# Minibinder variants against a Planctomycetota DUF4440 domain-containing protein

Target sequence: MGSDPIKHQFGNAQSMRKAQPRNLKMSSSIDAELIDVTNELLEAIAAGNWDKYQELCDPSITAIEAESYGLPVRGLDFHRFYFGPGGSRGKHRTTISSPMCHLAGDVGVIAYVRLVQRESEGNFKSVAMAETRVWRKMDGKWKHIHFHRSPMGSH

Starting binder: MRRRARLRVILDLEFLKSVSAEEIEELFAGVNERQALVLLYFLANHMDKFSPEQQEAIRRIAKQYGFDFDPDYLRDRLFELFR

Predicted complex (target, then binder):
């Protein structure tokens, strides 16, 4: 939306375009909400902030993640123990870039790959993580309801 | 009741609380060693949620695997595999 196509008939030109599939302003606003809440989640994880993580998640959240070795997870009881004193080991900050977002009613899906660098035992290790997270908007707030995360470089 | 025989093991506290002491041993028969470590870690952190009979079965299985049935030890073992 570089040039504002409404500028010449700023009242209503966009209405004649019908709800154009690329009304970037509306789409960008909803995508921005999904990206923002995902960044909040990732920041809570990086900081070891269990209270914030729990606030963002539905109590019946499901997950498929490498840390459970193929056992599906439901609820937050498995995740709680990764948020012990000190939080995530090696503390890191990451932002998602160029995520793919899908919206279907009150459900938002966001998918991305992020690089995580960690210091472990005096060495740095970089892992590319493929993540898909599913959110549902409940009472005006996005709640994390499912995710899948796997390392990409462990073929 | 053999709900798990039709479905795979799930790390879900309500599901695991519903498993009889006898069925707990059957759950472990269906997992590999790393999955057993994860399941024991989960159970060790929620032992107070299980009946005395369930707790006895869980401790017997942990002894069979030779693990320290300690949540911190088990967590550290799991994190070492994903550093």
């Amino acid at each position: 939306m570089g040039s504002d196509p409404i500028k010449h008939q700023f009242g209503n030109a966009q209405s004649m375009r019908k709800a154009q599939p690329r009304n970037l302003k509306m789409s960008s606003s909803i995508d921005a909400e999904l990206i923002d809440v995902t960044n909040e989640l990732l920041e809570a994880i990086a900081a070891g902030n269990w209270d914030k993580y729990q606030e963002l998640c539905d109590p019946s959240i499901t997950a498929i993640e490498a840390e459970s070795y193929g056992l599906p997870v439901r609820g937050l009881d498995f995740h709680r123990f990764y948020f012990g004193p000190g939080g995530s080991r090696g503390k890191h900050r990451t932002t998602i870039s160029s995520p793919m977002c899908h919206l279907a009613g009150d459900v938002g899906v966001i998918a991305y790959v992020r690089l995580v660098q960690r210091e472990s035992e005096g060495n740095f290790k970089s892992v590319a993580m493929a993540e898909t997270r599913v959110w549902r908007k409940m009472d005006g707030k996005w709640k994390h309801i499912h995710f899948h995360r796997s390392p990409m470089g462990s073929h | 009741m053999r709900r798990r025989a039709r479905l795979r093991v799930i790390l879900d506290l309500e599901f695991l609380k519903s498993v009889s002491a006898e069925e707990i041993e059957e759950l472990f028969a269906g997992v590999n060693e790393r999955q057993a470590l994860v399941l024991l870690y989960f159970l060790a952190n929620h032992m107070d949620k299980f009946s005395p009979e369930q707790q006895e079965a869980i401790r017997r299985i942990a002894k069979q695997y030779g693990f320290d049935f300690d949540p911190d030890y088990l967590r550290d073992r799991l994190f070492e595999l994903f550093r």

All structures and binding effects here were computed rather than measured, and may be mistaken.

## p.Gln35Leu + p.Arg83Tyr

Benchmarked against the starting design, the first incumbent, this variant ranked far lower for predicted binding. In the binder's helix 3, Leu35 kept glutamine's packing on target Tyr69 and Leu71 but lost its hydrogen bond to the Tyr69 backbone. Terminal Tyr83 gained a hydrogen bond to target Glu67 and packing that arginine had largely lacked. These gains may not have offset the lost bond.

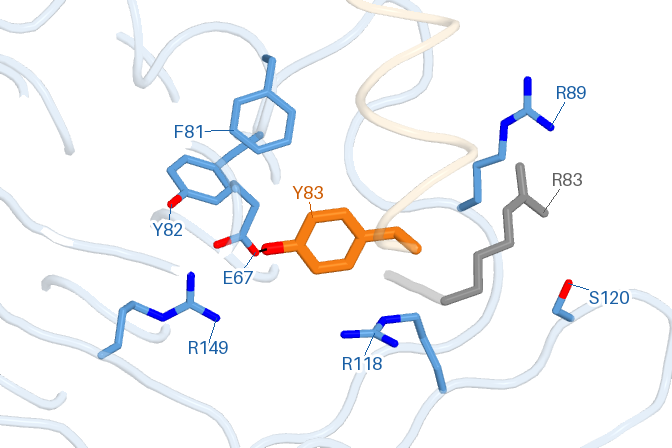
The p.Arg83Tyr site, with the old side chain gray, the new one orange, and target residues including Glu67, Phe81, Tyr82 and Arg118 blue. Only one of the repeated predictions is pictured each time, with dashes for its possible hydrogen bonds; only those that persist from model to model count as bonds in the text.

## p.Gln35Ser + p.Val38Trp + p.Arg83Met

Predicted binding strength seemed far lower than for the incumbent, and the binder could not be placed reliably. Binder Val38, in helix 3, had nestled against target Ser68, Tyr69, Leu71 and Phe78. Tryptophan may have been too large there, and serine too short to replace the Gln35 hydrogen bond.

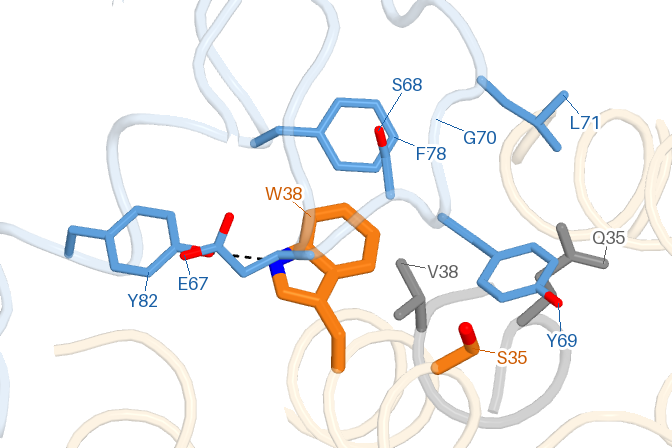
The p.Val38Trp and p.Gln35Ser sites with target Ser68, Tyr69, Leu71 and Phe78.

## p.Ile10Asp + p.Gln35Met + p.His46Phe

This combination amounted to a large downgrade in predicted binding, with no dependable pose. Aspartate put a charge where the binder's loop had rested on target Pro72, methionine removed the Gln35 amide, and phenylalanine removed a polar ring beside target Asp77. Any of these could have contributed.

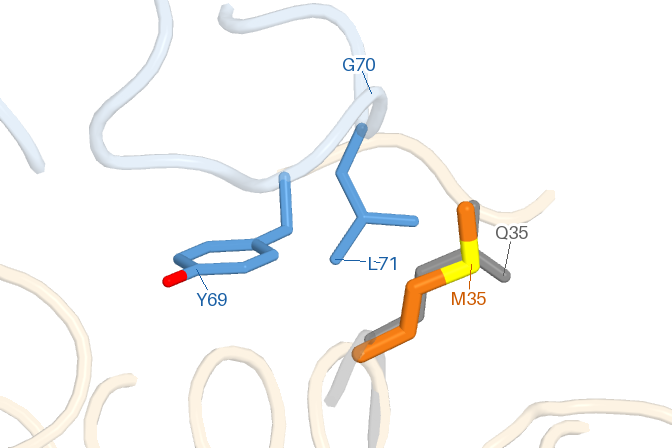
The p.Gln35Met site with target Tyr69, Gly70 and Leu71.

## p.Arg34Phe + p.Tyr41Phe + p.Phe79Glu

Carrying these substitutions, the binder was predicted to bind about like the incumbent. Its Phe34 and Phe41 preserved packing on target Tyr69 and Phe81, respectively. In helix 5, Glu79 gave up contact with target Tyr82 and only grazed Arg89. Neither the binder's Arg34 charge nor its Phe79 ring appeared essential.

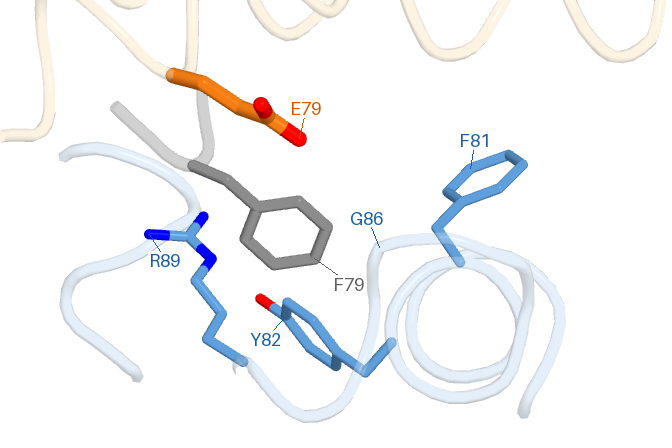
The p.Phe79Glu site with target Phe81, Tyr82, Gly86 and Arg89.

## p.Leu13Ala + p.Phe42Arg + p.Phe79Ala

Were the binder to take on these substitutions, the predicted result would be a large loss of binding. No credible pose emerged. The alanines trimmed side chains that had touched target Asp77 and Tyr82. In helix 3, Phe42 had lain against target Asp77 and Phe78, and arginine was plausibly a poor replacement for that aromatic packing despite the neighboring acid.

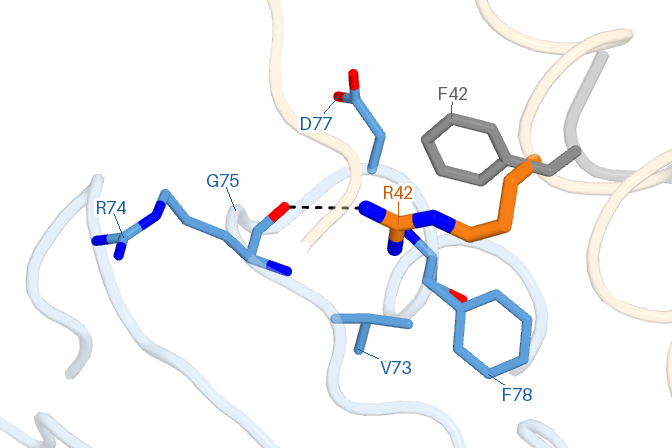
The p.Phe42Arg site with target Val73, Arg74, Asp77 and Phe78.

## p.Leu11Val + p.Phe42Asn

Set against the incumbent, this variant ranked lower for predicted binding. Binder Val11 retained the loop's packing on target Leu71, Val73 and Phe78, and its backbone hydrogen bonds with Pro72 and Arg74. The small, polar Asn42 hardly reached target Asp77 and Phe78, making it the likelier cause, despite new contacts elsewhere.

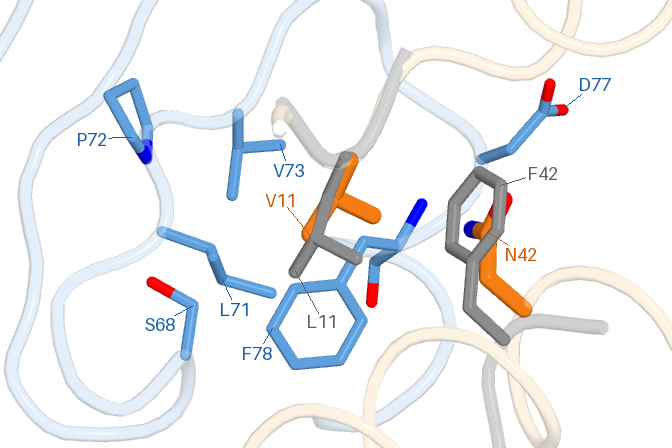
The p.Leu11Val and p.Phe42Asn sites with target Leu71, Val73, Asp77 and Phe78.

## p.Arg34Thr + p.Val38Tyr

Modelled binding appeared far weaker than the incumbent's, and the pose was uncertain. A second large aromatic at binder position 38 suggested limited room beside target Leu71 and Phe78. However, the short Thr34 might also have lost arginine's packing on target Tyr69.

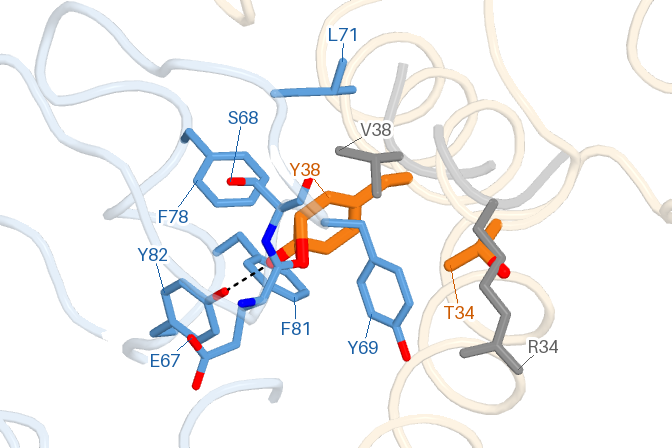
The p.Val38Tyr and p.Arg34Thr sites with target Ser68, Tyr69, Leu71 and Phe78.

## p.Arg34Lys + p.His46Tyr

This pair was an upgrade to predicted binding and became the incumbent. Binder Lys34 packed on target Tyr69 as arginine had. Tyr46, in helix 3, kept histidine's contacts with target Asp77 and Phe81 and added a hydrogen bond to the Asp77 backbone. The hydroxyl's longer reach was a plausible explanation, although neither substitution was tested alone.

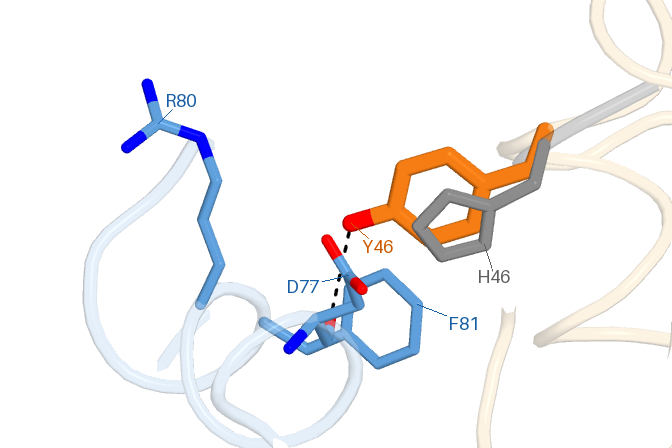
The p.His46Tyr site with target Asp77, Arg80 and Phe81.

## p.Leu13Tyr + p.Gln35Trp + p.Phe79Tyr

With these substitutions, the binder was expected to bind far worse than the new incumbent. Its Trp35 touched target Leu71 but lost both packing and hydrogen bonding with Tyr69. Neither new tyrosine held a stable contact, whereas Leu13 had packed on target Asp77. The pose shifted, pulling binder Leu11 off target Phe78, perhaps to accommodate the added bulk.

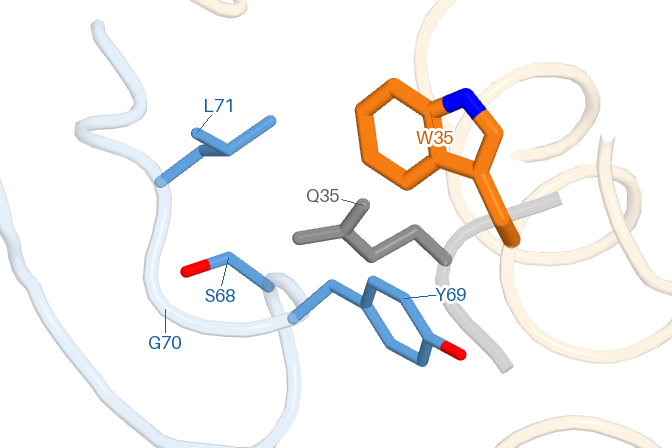
The p.Gln35Trp site with target Ser68, Tyr69, Gly70 and Leu71.

## p.Leu13His + p.Phe82Trp

Adopting this pair would leave predicted binding about unchanged. In helix 1, binder His13 added hydrogen bonds to target Asp77. In helix 5, Trp82 kept phenylalanine's packing on target Glu67 and Tyr69 and bonded to the Glu67 backbone. Binder Asp12, however, came close to target Asp77, and repulsion may have cancelled the gains.

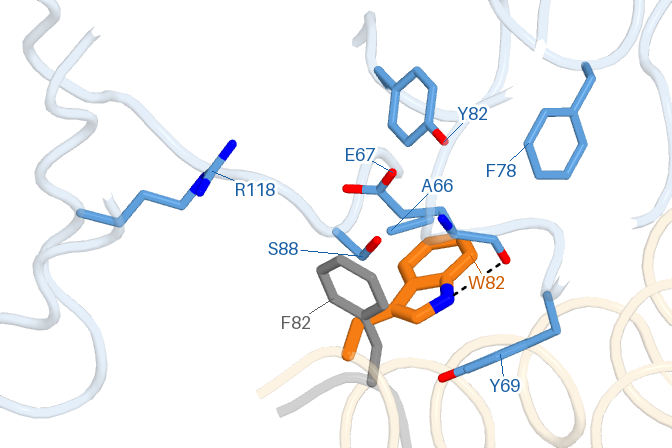
The p.Phe82Trp site with target Glu67, Tyr69, Phe78 and Tyr82.

## p.Ile10Thr + p.Gln35Lys

Compared with the incumbent, this variant ranked lower for predicted binding. Binder Thr10 packed on target Pro72 and Val73, improving on isoleucine's marginal contact. Lys35 still lay against target Tyr69 and Leu71 but made no hydrogen bond to the Tyr69 backbone, again suggesting that packing alone could not replace glutamine.

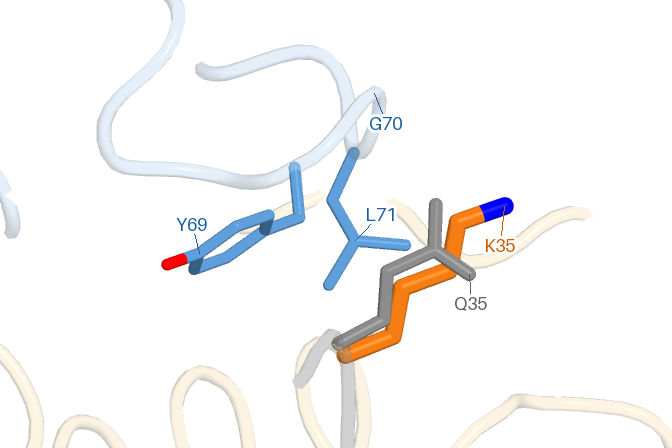
The p.Gln35Lys site with target Tyr69, Gly70 and Leu71.

## p.Leu11Ile + p.Phe82Met

Predicted binding strength seemed level with the incumbent's. Binder Ile11 reproduced leucine's hydrophobic contacts and backbone hydrogen bonds, as expected of a conservative exchange. Met82 touched only target Glu67, giving up Ala66 and Tyr69 at little apparent cost.

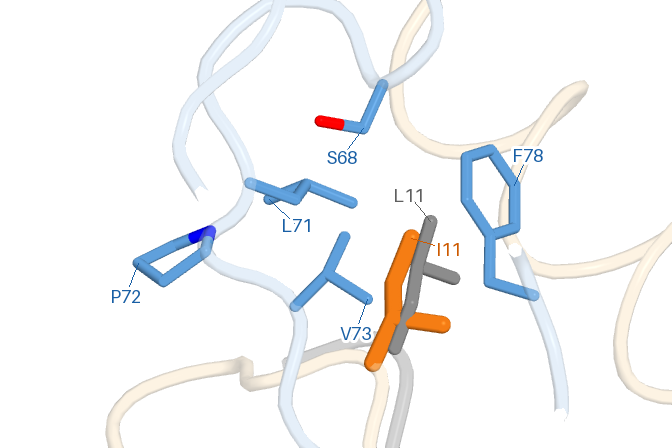
The p.Leu11Ile site with target Leu71, Pro72, Val73 and Phe78.

## p.Tyr46Lys + p.Arg75Tyr

These substitutions were a downgrade to predicted binding. Binder Lys46 formed a salt bridge with target Asp77 but lost the backbone hydrogen bond and Phe81 packing. In helix 5, Tyr75 spread beyond arginine's contact with target Gly86 onto Phe81, Gly84 and Pro85. Meanwhile binder Phe42 and Asn45 left target Phe81, so the new contacts may have displaced more useful ones.

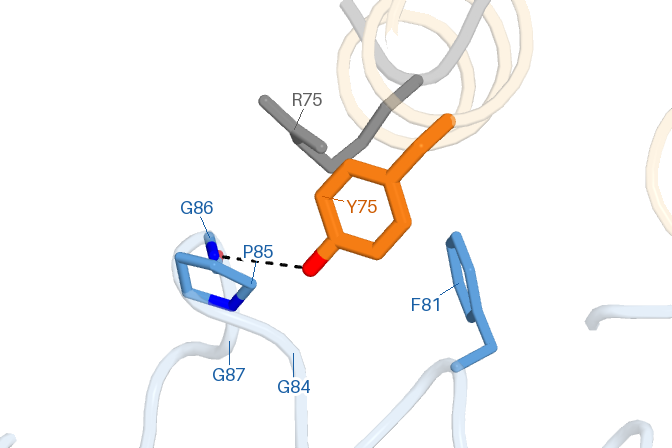
The p.Arg75Tyr site with target Phe81, Gly84, Pro85 and Gly86.

## p.Leu81Arg + p.Phe82Met

Bearing this pair, the binder was predicted to bind much as the incumbent did. Its Leu81 had only brushed target Tyr69, while Phe82 had packed on Ala66, Glu67 and Tyr69. Neither replacement kept a consistent contact, suggesting that the hydrophobic end of helix 5 had contributed little.

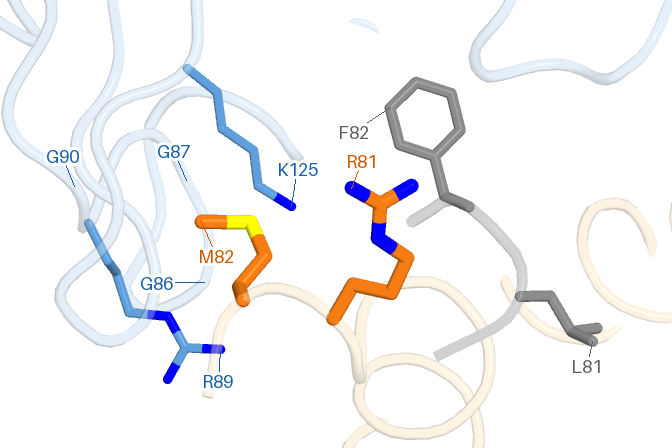
The p.Phe82Met and p.Leu81Arg sites, with the old binder laid onto the new pose, and target Gly86, Gly87, Arg89 and Lys125.

## p.Lys34Met + p.Tyr41Asp + p.Tyr46Phe

Taking on these substitutions would bring a predicted loss of binding. Binder Met34 still packed on target Tyr69, but Asp41 lost Phe81 and the pose shifted. Phe46 retained its packing without the hydrogen bond to the target's Asp77 backbone. Either the missing hydroxyl or a charge introduced near the target's Phe81 ring could have been responsible.

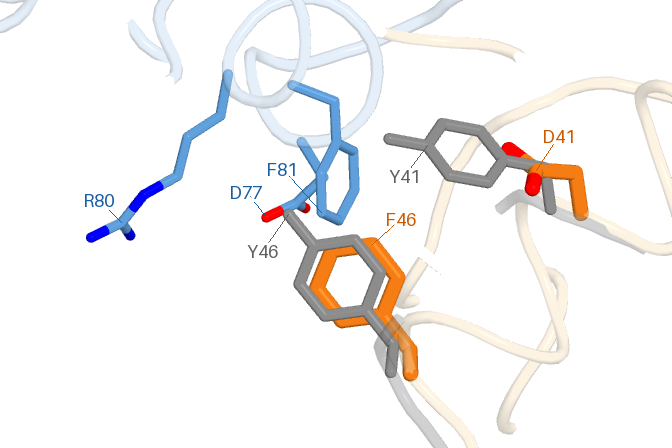
The p.Tyr46Phe and p.Tyr41Asp sites with target Asp77, Arg80 and Phe81.

## p.Tyr41Ala + p.Asn45Ser + p.Phe82Gln

Benchmarked against the incumbent, this variant ranked higher for predicted binding and replaced it. Binder Gln82 kept packing on target Glu67 and Tyr69 while adding hydrogen bonds to the Glu67 backbone, Tyr69 and Tyr82. Ala41 scarcely touched target Phe81, and Ser45 maintained asparagine's contact with it. Binder Tyr46 left that ring but gained a further hydrogen bond to target Asp77. Both the amide's bonding and the reduced bulk in helix 3 may have helped, and their effects were not separated.

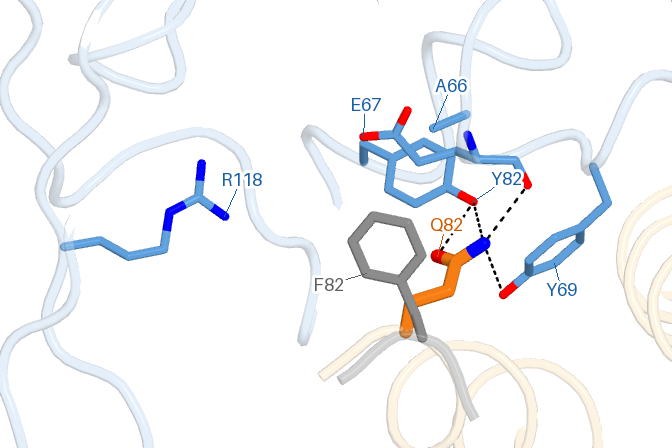
The p.Phe82Gln site with target Ala66, Glu67, Tyr69 and Tyr82.

## The resulting design

The best design carried p.Arg34Lys + p.Tyr41Ala + p.Asn45Ser + p.His46Tyr + p.Phe82Gln. Its predicted binding ranked far above that of the starting design, and its interface was modelled with confidence.

Final binder: MRRRARLRVILDLEFLKSVSAEEIEELFAGVNEKQALVLLAFLASYMDKFSPEQQEAIRRIAKQYGFDFDPDYLRDRLFELQR

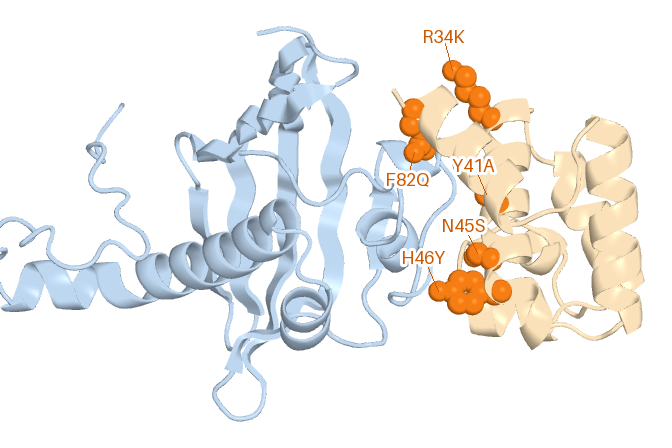
The whole final complex, with the target pale blue, the binder pale orange, and side chains that differ from the start as orange spheres.

## What this target wants from a binder

The predictions favored hydrophobic packing around target Leu71, Val73 and Phe78, supplied by leucine or isoleucine at binder position 11, a compact valine at 38 and phenylalanine at 42. The binder's loop also paired its backbone with target Pro72 and Arg74, while its Asp12 formed a salt bridge with that arginine.

Around this core, they favored neutral side chains able to hydrogen-bond to the target's backbone: Gln35 to target Tyr69, Tyr46 to target Asp77 and Gln82 to target Glu67. Every variant replacing binder Gln35 or Tyr46 fared worse, whereas position 82 was more tolerant. Binder position 34 accepted lysine, arginine or phenylalanine against target Tyr69, and small, uncharged residues sufficed at 41 and 45 beside target Phe81.

The computed outcomes argued against large aromatics at binder position 38, polar or charged replacements at 42 and aspartate at 41. Added contacts did not reliably help when existing ones were lost. Because every variant combined substitutions, each of these preferences remained an inference.